Scientist: The target is an immunoglobulin V-set domain-containing protein from Astyanax mexicanus.

Target sequence: ITQSERRAAAGSSLILPLGYSQDSVLYAQWRYKEQTFAIYRNKNKQITITNELQFSGRLKVNSDDLSVEVMNLQLSDSGRYFIVAQSSSGDQLPNKIIILTVYDVINVEIKSEQTWKAATNSCDVHLLCRASEDQTVSYRWRGFKEENGAQLNFTLKPEEGDVTLNCSASGSTGNGSNTSTVKCTPEKFGRDFPPHSSGRVGSGSRK

Starting nanobody, numbered sequentially along the chain: QVQLVESGGGLVQPGRSLRLSCAASGYTIGYFTMAWYRQAPGKQRELVASITSSGRTNYADSVKGRFTISRDNGKNTVYLQMNSLKPEDTAVYYCNVFLGDYWGQGTQVTVSS

Co-folded model of the target and the binder:
Amino acid sequence: ITQSERRAAAGSSLILPLGYSQDSVLYAQWRYKEQTFAIYRNKNKQITITNELQFSGRLKVNSDDLSVEVMNLQLSDSGRYFIVAQSSSGDQLPNKIIILTVYDVINVEIKSEQTWKAATNSCDVHLLCRASEDQTVSYRWRGFKEENGAQLNFTLKPEEGDVTLNCSASGSTGNGSNTSTVKCTPEKFGRDFPPHSSGRVGSGSRK
Amino acid sequence: QVQLVESGGGLVQPGRSLRLSCAASGYTIGYFTMAWYRQAPGKQRELVASITSSGRTNYADSVKGRFTISRDNGKNTVYLQMNSLKPEDTAVYYCNVFLGDYWGQGTQVTVSS
């Protein structure tokens, strides 16, 4: 038995190659949920779709590679895929098992604010991690500091240089992450003001 | 989880007032620059007002003198007081962290006789 794990984003493809030389295989089956959906026969040297199952319109046979492609993956396509083969000598070849997990991509933005504290010659840094989904998402910070939750607060001195923080967001069907680099910059006077509203509303991938 | 929920919109006659609220959960808004935006049908979303963590404010020229952004950090809430409303103020109003990319449902403001 040969087993591998695959993770794929929704909307992408899963490629299931025969995995043996064409001449070494007499007969093969592609199986999902105990059902055969494609077969290979050495006699006619080709793959035939026998049952589309839940994949109606999303199965493709690749003649050059002798593979079956499951296109436009859905979350419900997750599960165990089997390739079962009989050798040219009639022996059962080892089963190939692919465990597929289909996931949704969660986009993550990081916002940062810092305040200079002259009394301590340091910055108070505040980071906020936000996900693109309006659903329950859990957050975790890694890197310079580690902590659960969407907000991360810490003190940074200029001599500590650039520090890197990664935020991961995990939802029920998806995940995502982003990274920010922060440096403490001493400030004499004045504070940043938001741009005048006559400008376009921009999106930032950083800071 | 992080959430910003806008409320307080409605249908009003020109010259009247509305107060919008933006309640935050999952983080402390007091550390962040917060903003109100609006989007009229068929137009791009535009910045209306902003307030920094230190309390400094800025306004679109079209709303200066009529709108006031404020915050109550104890309630984790940002407000937009909209006075002397005009038909051109009709839009969906959104609250966000300044320059944030992810938006809530907003609150509809309609100004008409």

All the structures and binding effects here are computed predictions, not measurements.

What happens in the first round, with Y27F and F32K in the binder?

Colleague: The pair is predicted to be strongly harmful. In CDR1, Y27 lies against the target's L128 and Q151, while F32 contacts its E113, H126, L127, L128 and Q151. The variant has no reliable pose. Putting charged lysine on a partly greasy patch may be costly, but the two changes can't be separated here.

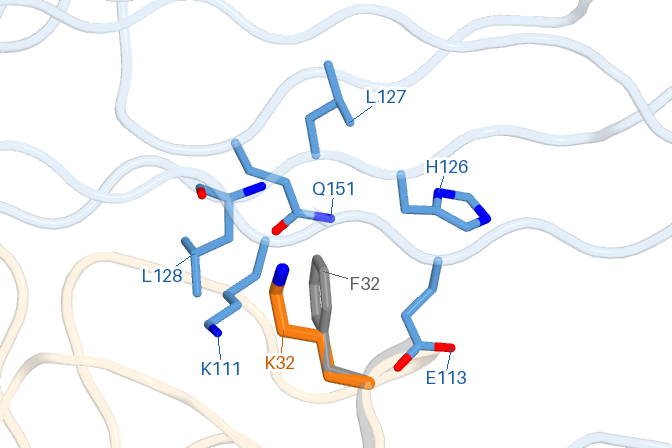
F32K overlaid on the earlier pose near target E113, H126 and L128, with the old side chain gray, the new one orange and target residues blue. Here and below, any dashes link polar atoms that lie close in one sampled model; the text goes by what most predictions agree on, which may be fewer bonds.

Scientist: How does Y31L fare, again from the starting design?

Colleague: It is predicted to bind far worse. The binder's Y31, also in CDR1, rests on the target's H126, and with leucine no convincing complex emerges. A flat ring probably meets that histidine better than a shorter, branched side chain.

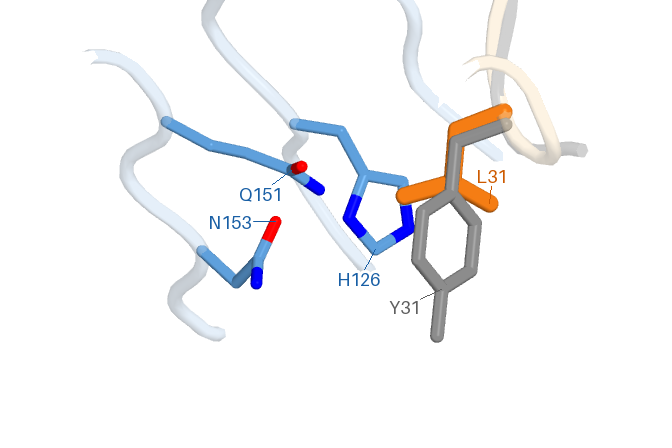
Y31L overlaid on the earlier pose, beside target H126, Q151 and N153.

Scientist: What about S50E with D101E?

Colleague: Together they are predicted to be highly deleterious. S50 in CDR2 only grazes the target's P194. D101 in CDR3 makes a backbone hydrogen bond to the target's E109, but also puts two negative charges close together. Glutamate keeps that mismatch and S50E adds more charge, though with the pose unresolved either could be responsible.

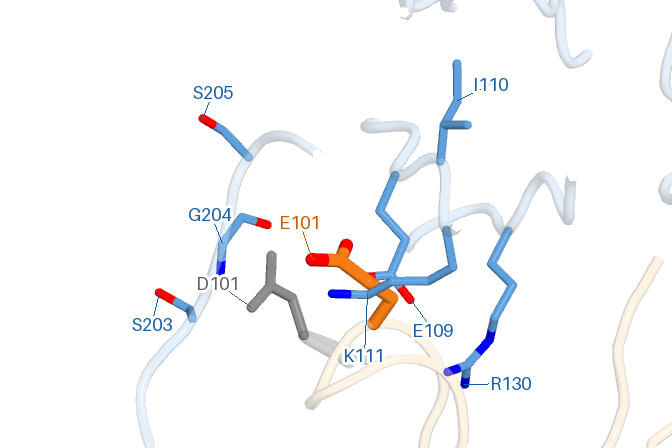
D101E overlaid on the earlier pose, near target E109, K111 and R130.

Scientist: And F32D with F98L?

Colleague: That variant is predicted to bind much worse. It removes the F32 ring from the target's H126 to L128 stretch, and the F98 ring, in CDR3, from the target's P194 and P195. Where the replacements would sit is uncertain. Burying aspartate against leucines is usually expensive, so I suspect F32D, without being able to isolate it.

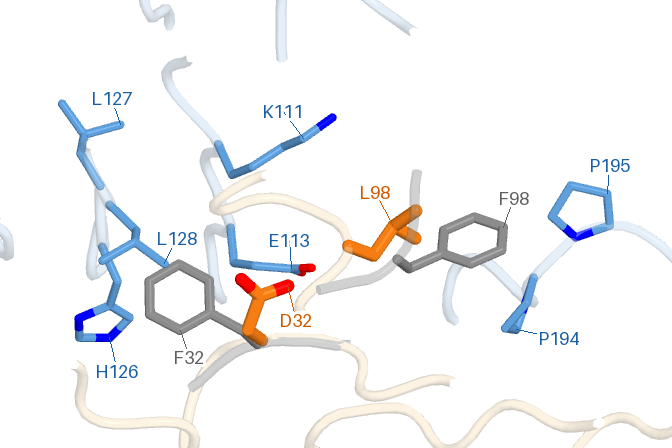
F32D and F98L overlaid on the earlier pose, with target H126, L128, P194 and P195.

Scientist: Next comes Y27H with D101N.

Colleague: These are predicted to be very harmful, and no dependable pose remains. Asparagine would remove the repulsion with the target's E109, but histidine offers the target's L128 a smaller, more polar ring than Y27 does. Neutralizing position 101 evidently isn't enough in this combination.

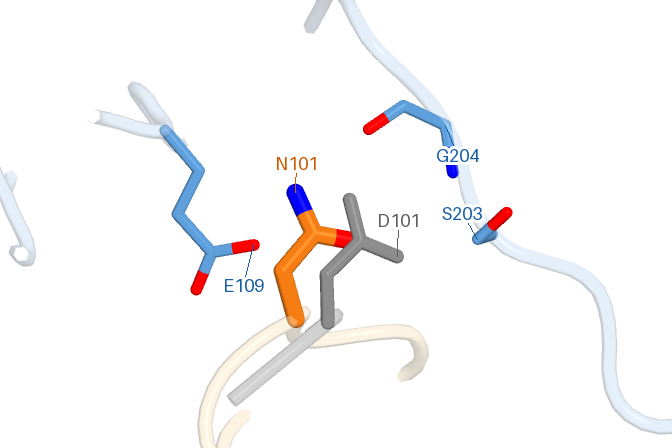
D101N overlaid on the earlier pose, next to target E109.

Scientist: What does D101F do alone?

Colleague: It is predicted to be beneficial, and becomes the running best. Where aspartate sat beside a like charge, phenylalanine contacts the target's E109, I110, K111, L128, C129 and R130, and its backbone hydrogen bond is now to R130. The likely gain is less repulsion plus a ring lying across the strands, since even charged side chains have nonpolar stems.

The pose also shifts. The binder's T28 gains a hydrogen bond to Q151, its V97 reaches L128 and its F98 reaches K111. Meanwhile its V2 leaves R130 and its T33 loses hydrogen bonds to E113.

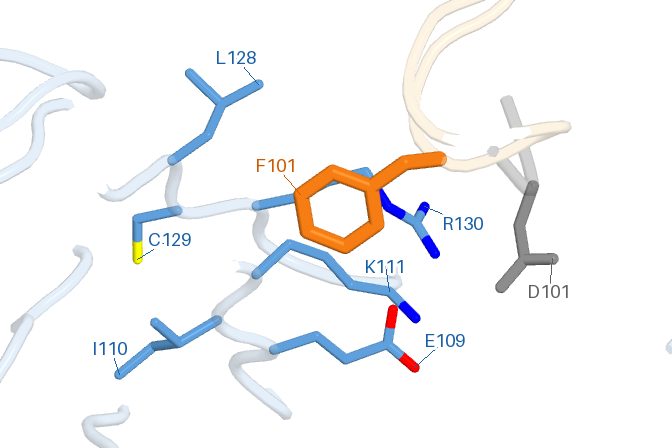
D101F with the old binder overlaid on the new pose, among target E109, K111, L128 and R130.

Scientist: With F101 carried forward, what about F32Y?

Colleague: The prediction is much worse binding. F32 now nestles against the target's H126, L127 and L128, and tyrosine yields no trustworthy pose. Only a hydroxyl is added, which suggests the site lacks either room or a hydrogen-bond partner for it.

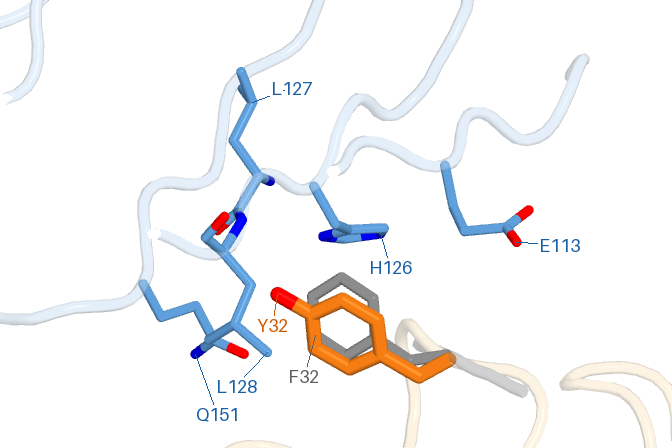
F32Y overlaid on the earlier pose, against target H126, L127 and L128.

Scientist: And if F32Y comes with S54A?

Colleague: That too is predicted to be strongly deleterious, again without a settled pose. The binder's S54, in CDR2, has no consistent contact with the target. F32Y alone is enough for such a drop, so this says little about alanine.

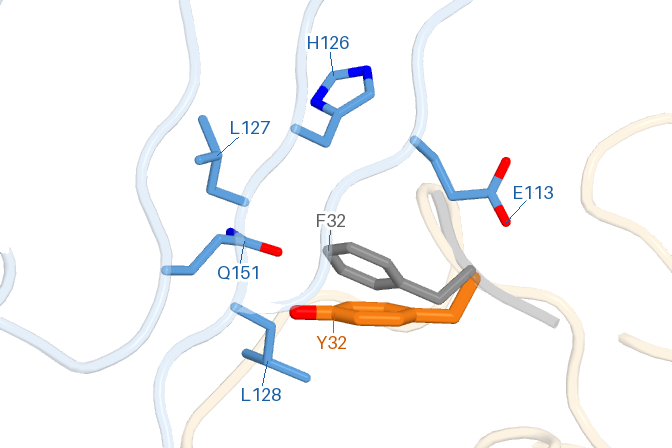
F32Y from this pair overlaid on the earlier pose, near target H126, L128 and Q151.

Scientist: How does F98W compare with the running best?

Colleague: It is predicted to bind far worse. F98 sits against the target's K111, S112 and L128, and with tryptophan the binder can't be placed reliably. The larger double ring may simply not fit.

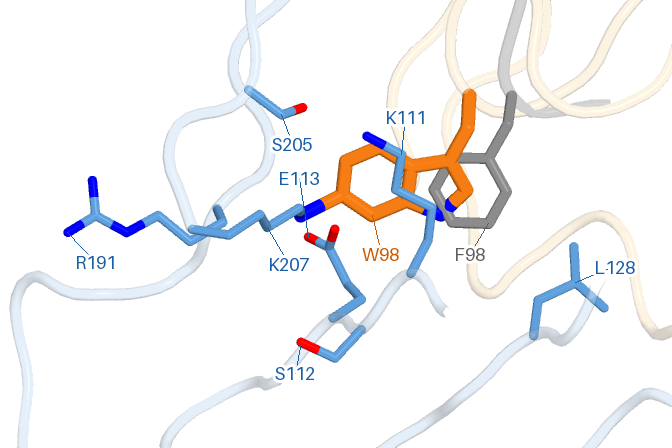
F98W with target K111, S112, E113 and L128.

Scientist: What does T33R do?

Colleague: It is predicted to be harmful, though less drastically. The binder's T33, in CDR1, only brushes the target's E113, and arginine does no more. Opposite charges might suggest a salt bridge, but none appears. The contacts don't explain the loss.

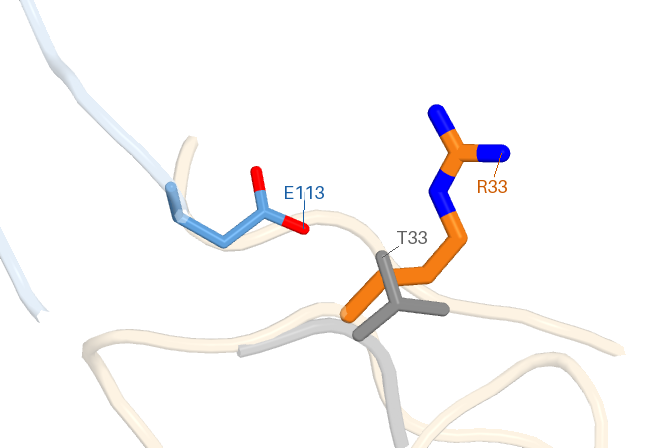
T33R beside target E113.

Scientist: Now take Y27F and Y31F together.

Colleague: This pair is predicted to be helpful, and joins F101 in the running best. F27 keeps the target's L128 but lets go of Q151. F31 keeps the target's H126 and Q151 and adds N153, while the binder's S53 gains a hydrogen bond to E113. Shedding hydroxyls may let the rings settle with less polar surface buried, though neither change can take the credit alone. Since F27 is acceptable here, F32K looks the likelier problem in the first round.

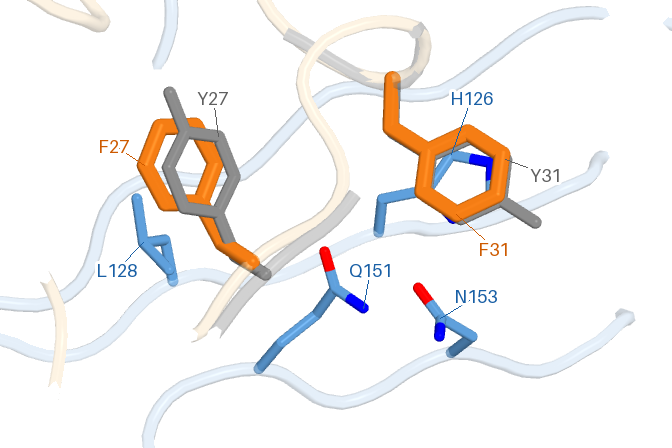
Y27F and Y31F with target H126, L128, Q151 and N153.

Scientist: From there, what about F31L?

Colleague: Leucine is predicted to bind worse. It still touches the target's H126 but loses Q151 and N153. As with Y31L, this suggests the position needs the breadth of a ring as well as hydrophobicity.

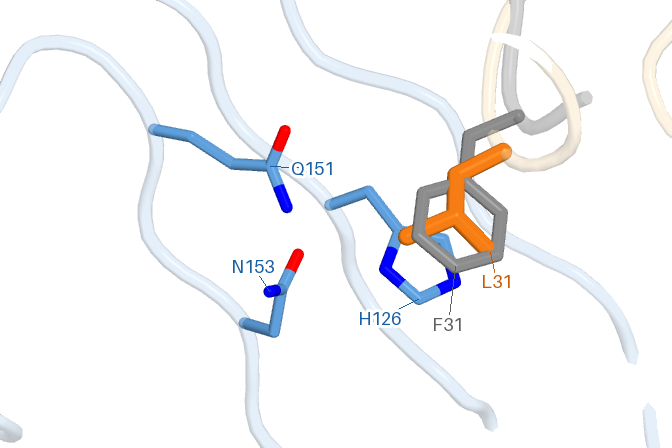
F31L near target H126, Q151 and N153.

Scientist: And F98I?

Colleague: That change is predicted to be very deleterious. The phenylalanine's contacts with the target's K111, S112 and L128 give way to an undetermined pose. Isoleucine is nonpolar too, so its shape, branching right beside the backbone, may be the difficulty.

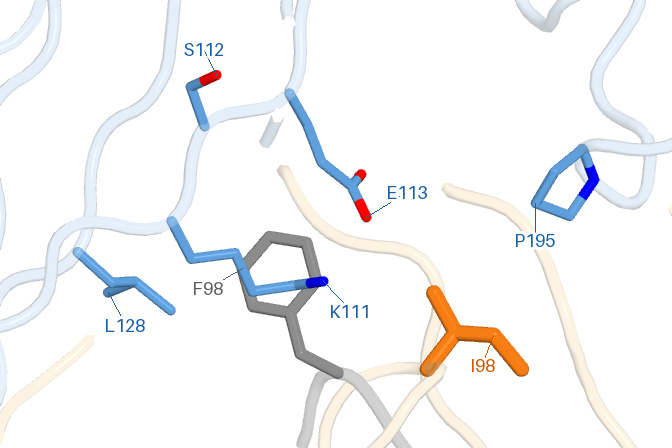
F98I with target K111, S112 and L128.

Scientist: What comes of F27M with T28R?

Colleague: Much worse binding is predicted, with no clear pose. The binder's F27 leans on the target's L128, and its T28 hydrogen-bonds to the target's Q151 through both backbone and side chain. Methionine gives up the ring and arginine the short hydroxyl-bearing side chain, and either loss could unseat CDR1.

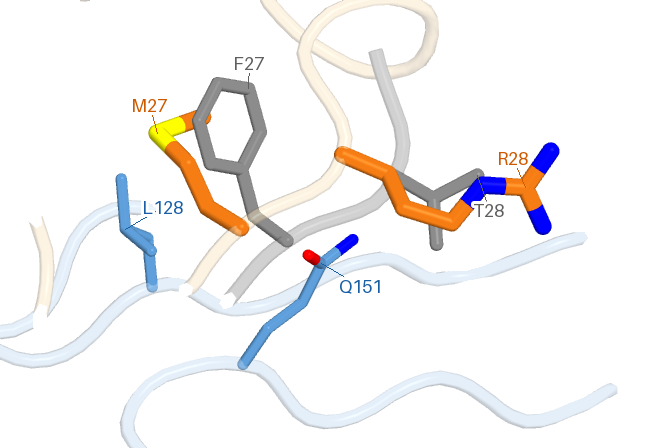
F27M and T28R beside target L128 and Q151.

Scientist: How about F98L by itself?

Colleague: It is predicted to bind better, so it enters the running best. Leucine keeps the target's K111 and L128 and trades S112 for E113. The binder's T33 recovers its backbone and side-chain hydrogen bonds to E113, while its S53 loses its bond there.

Leucine is smaller than phenylalanine or tryptophan and branches farther out than isoleucine, which may allow a closer fit. Its earlier appearance came with F32D and started from a different pose, so that result said little about leucine itself.

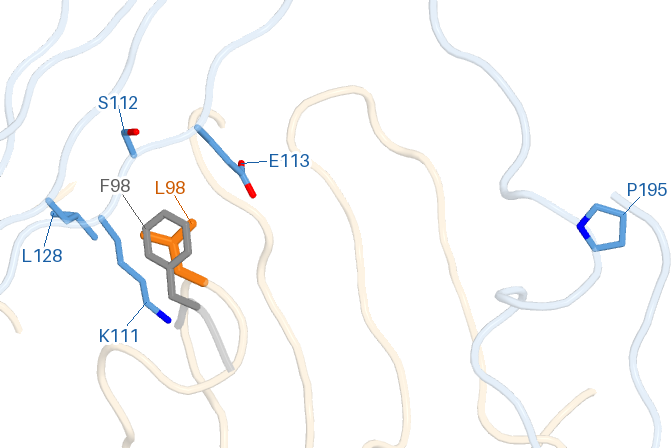
F98L among target K111, S112, E113 and L128.

Scientist: What about F31P with F32Y?

Colleague: They are predicted to be severely harmful, and the running best stands. The binder's F31 covers the target's H126 and N153, and its F32 covers H126, L127, L128 and Q151. The variant finds no credible pose. Proline removes an aromatic ring and constrains the loop, but F32Y is already damaging alone, so proline's share is unknown.

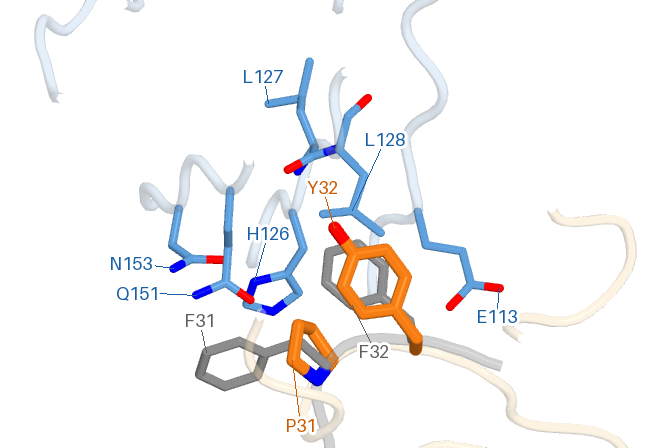
F31P and F32Y overlaid on the earlier pose, near target H126, L128 and N153.

Scientist: Which design comes out best overall?

Colleague: The one carrying Y27F, Y31F, F98L and D101F. It is predicted to bind far better than the start, with moderate confidence in the modelled interface.

Final sequence: QVQLVESGGGLVQPGRSLRLSCAASGFTIGFFTMAWYRQAPGKQRELVASITSSGRTNYADSVKGRFTISRDNGKNTVYLQMNSLKPEDTAVYYCNVLLGFYWGQGTQVTVSS

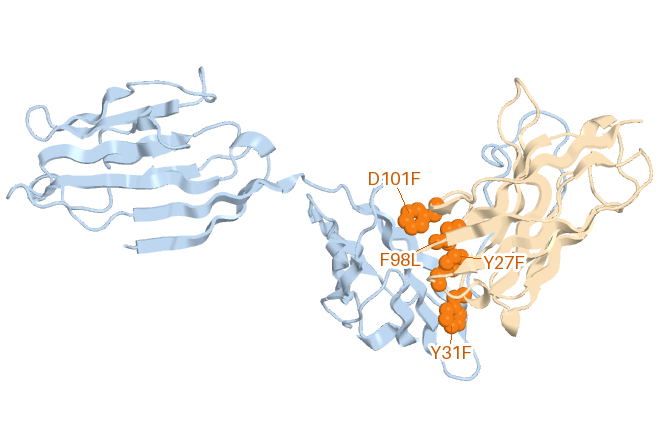
The whole final complex, with the target pale blue, the binder pale orange and the changed side chains as orange spheres.

Scientist: So what does this target want from a binder?

Colleague: The predictions favor nonpolar side chains spread over its strands, centered on the target's L128. In the binder's CDR1, that means phenylalanine at 27 and 32 against L128 and Q151, and at 31 against H126 and N153. In CDR3, it means V97 on L128, leucine at 98 among K111, E113 and L128, and phenylalanine at 101 spanning the strands that carry E109 and R130. The binder's Y102 also lies along L128 to R130, hydrogen-bonding to the target's Y139 and C129 backbone.

Small hydroxyl side chains supply further hydrogen bonds: the binder's T28 to Q151, T33 to E113 and S53 to T115.

The predictions disfavor tyrosine at binder position 32, leucine at 31, tryptophan or isoleucine at 98, and arginine at 33. An acid at 101, beside the target's E109, is also best avoided, as is charge at 32, though that evidence comes only from paired changes.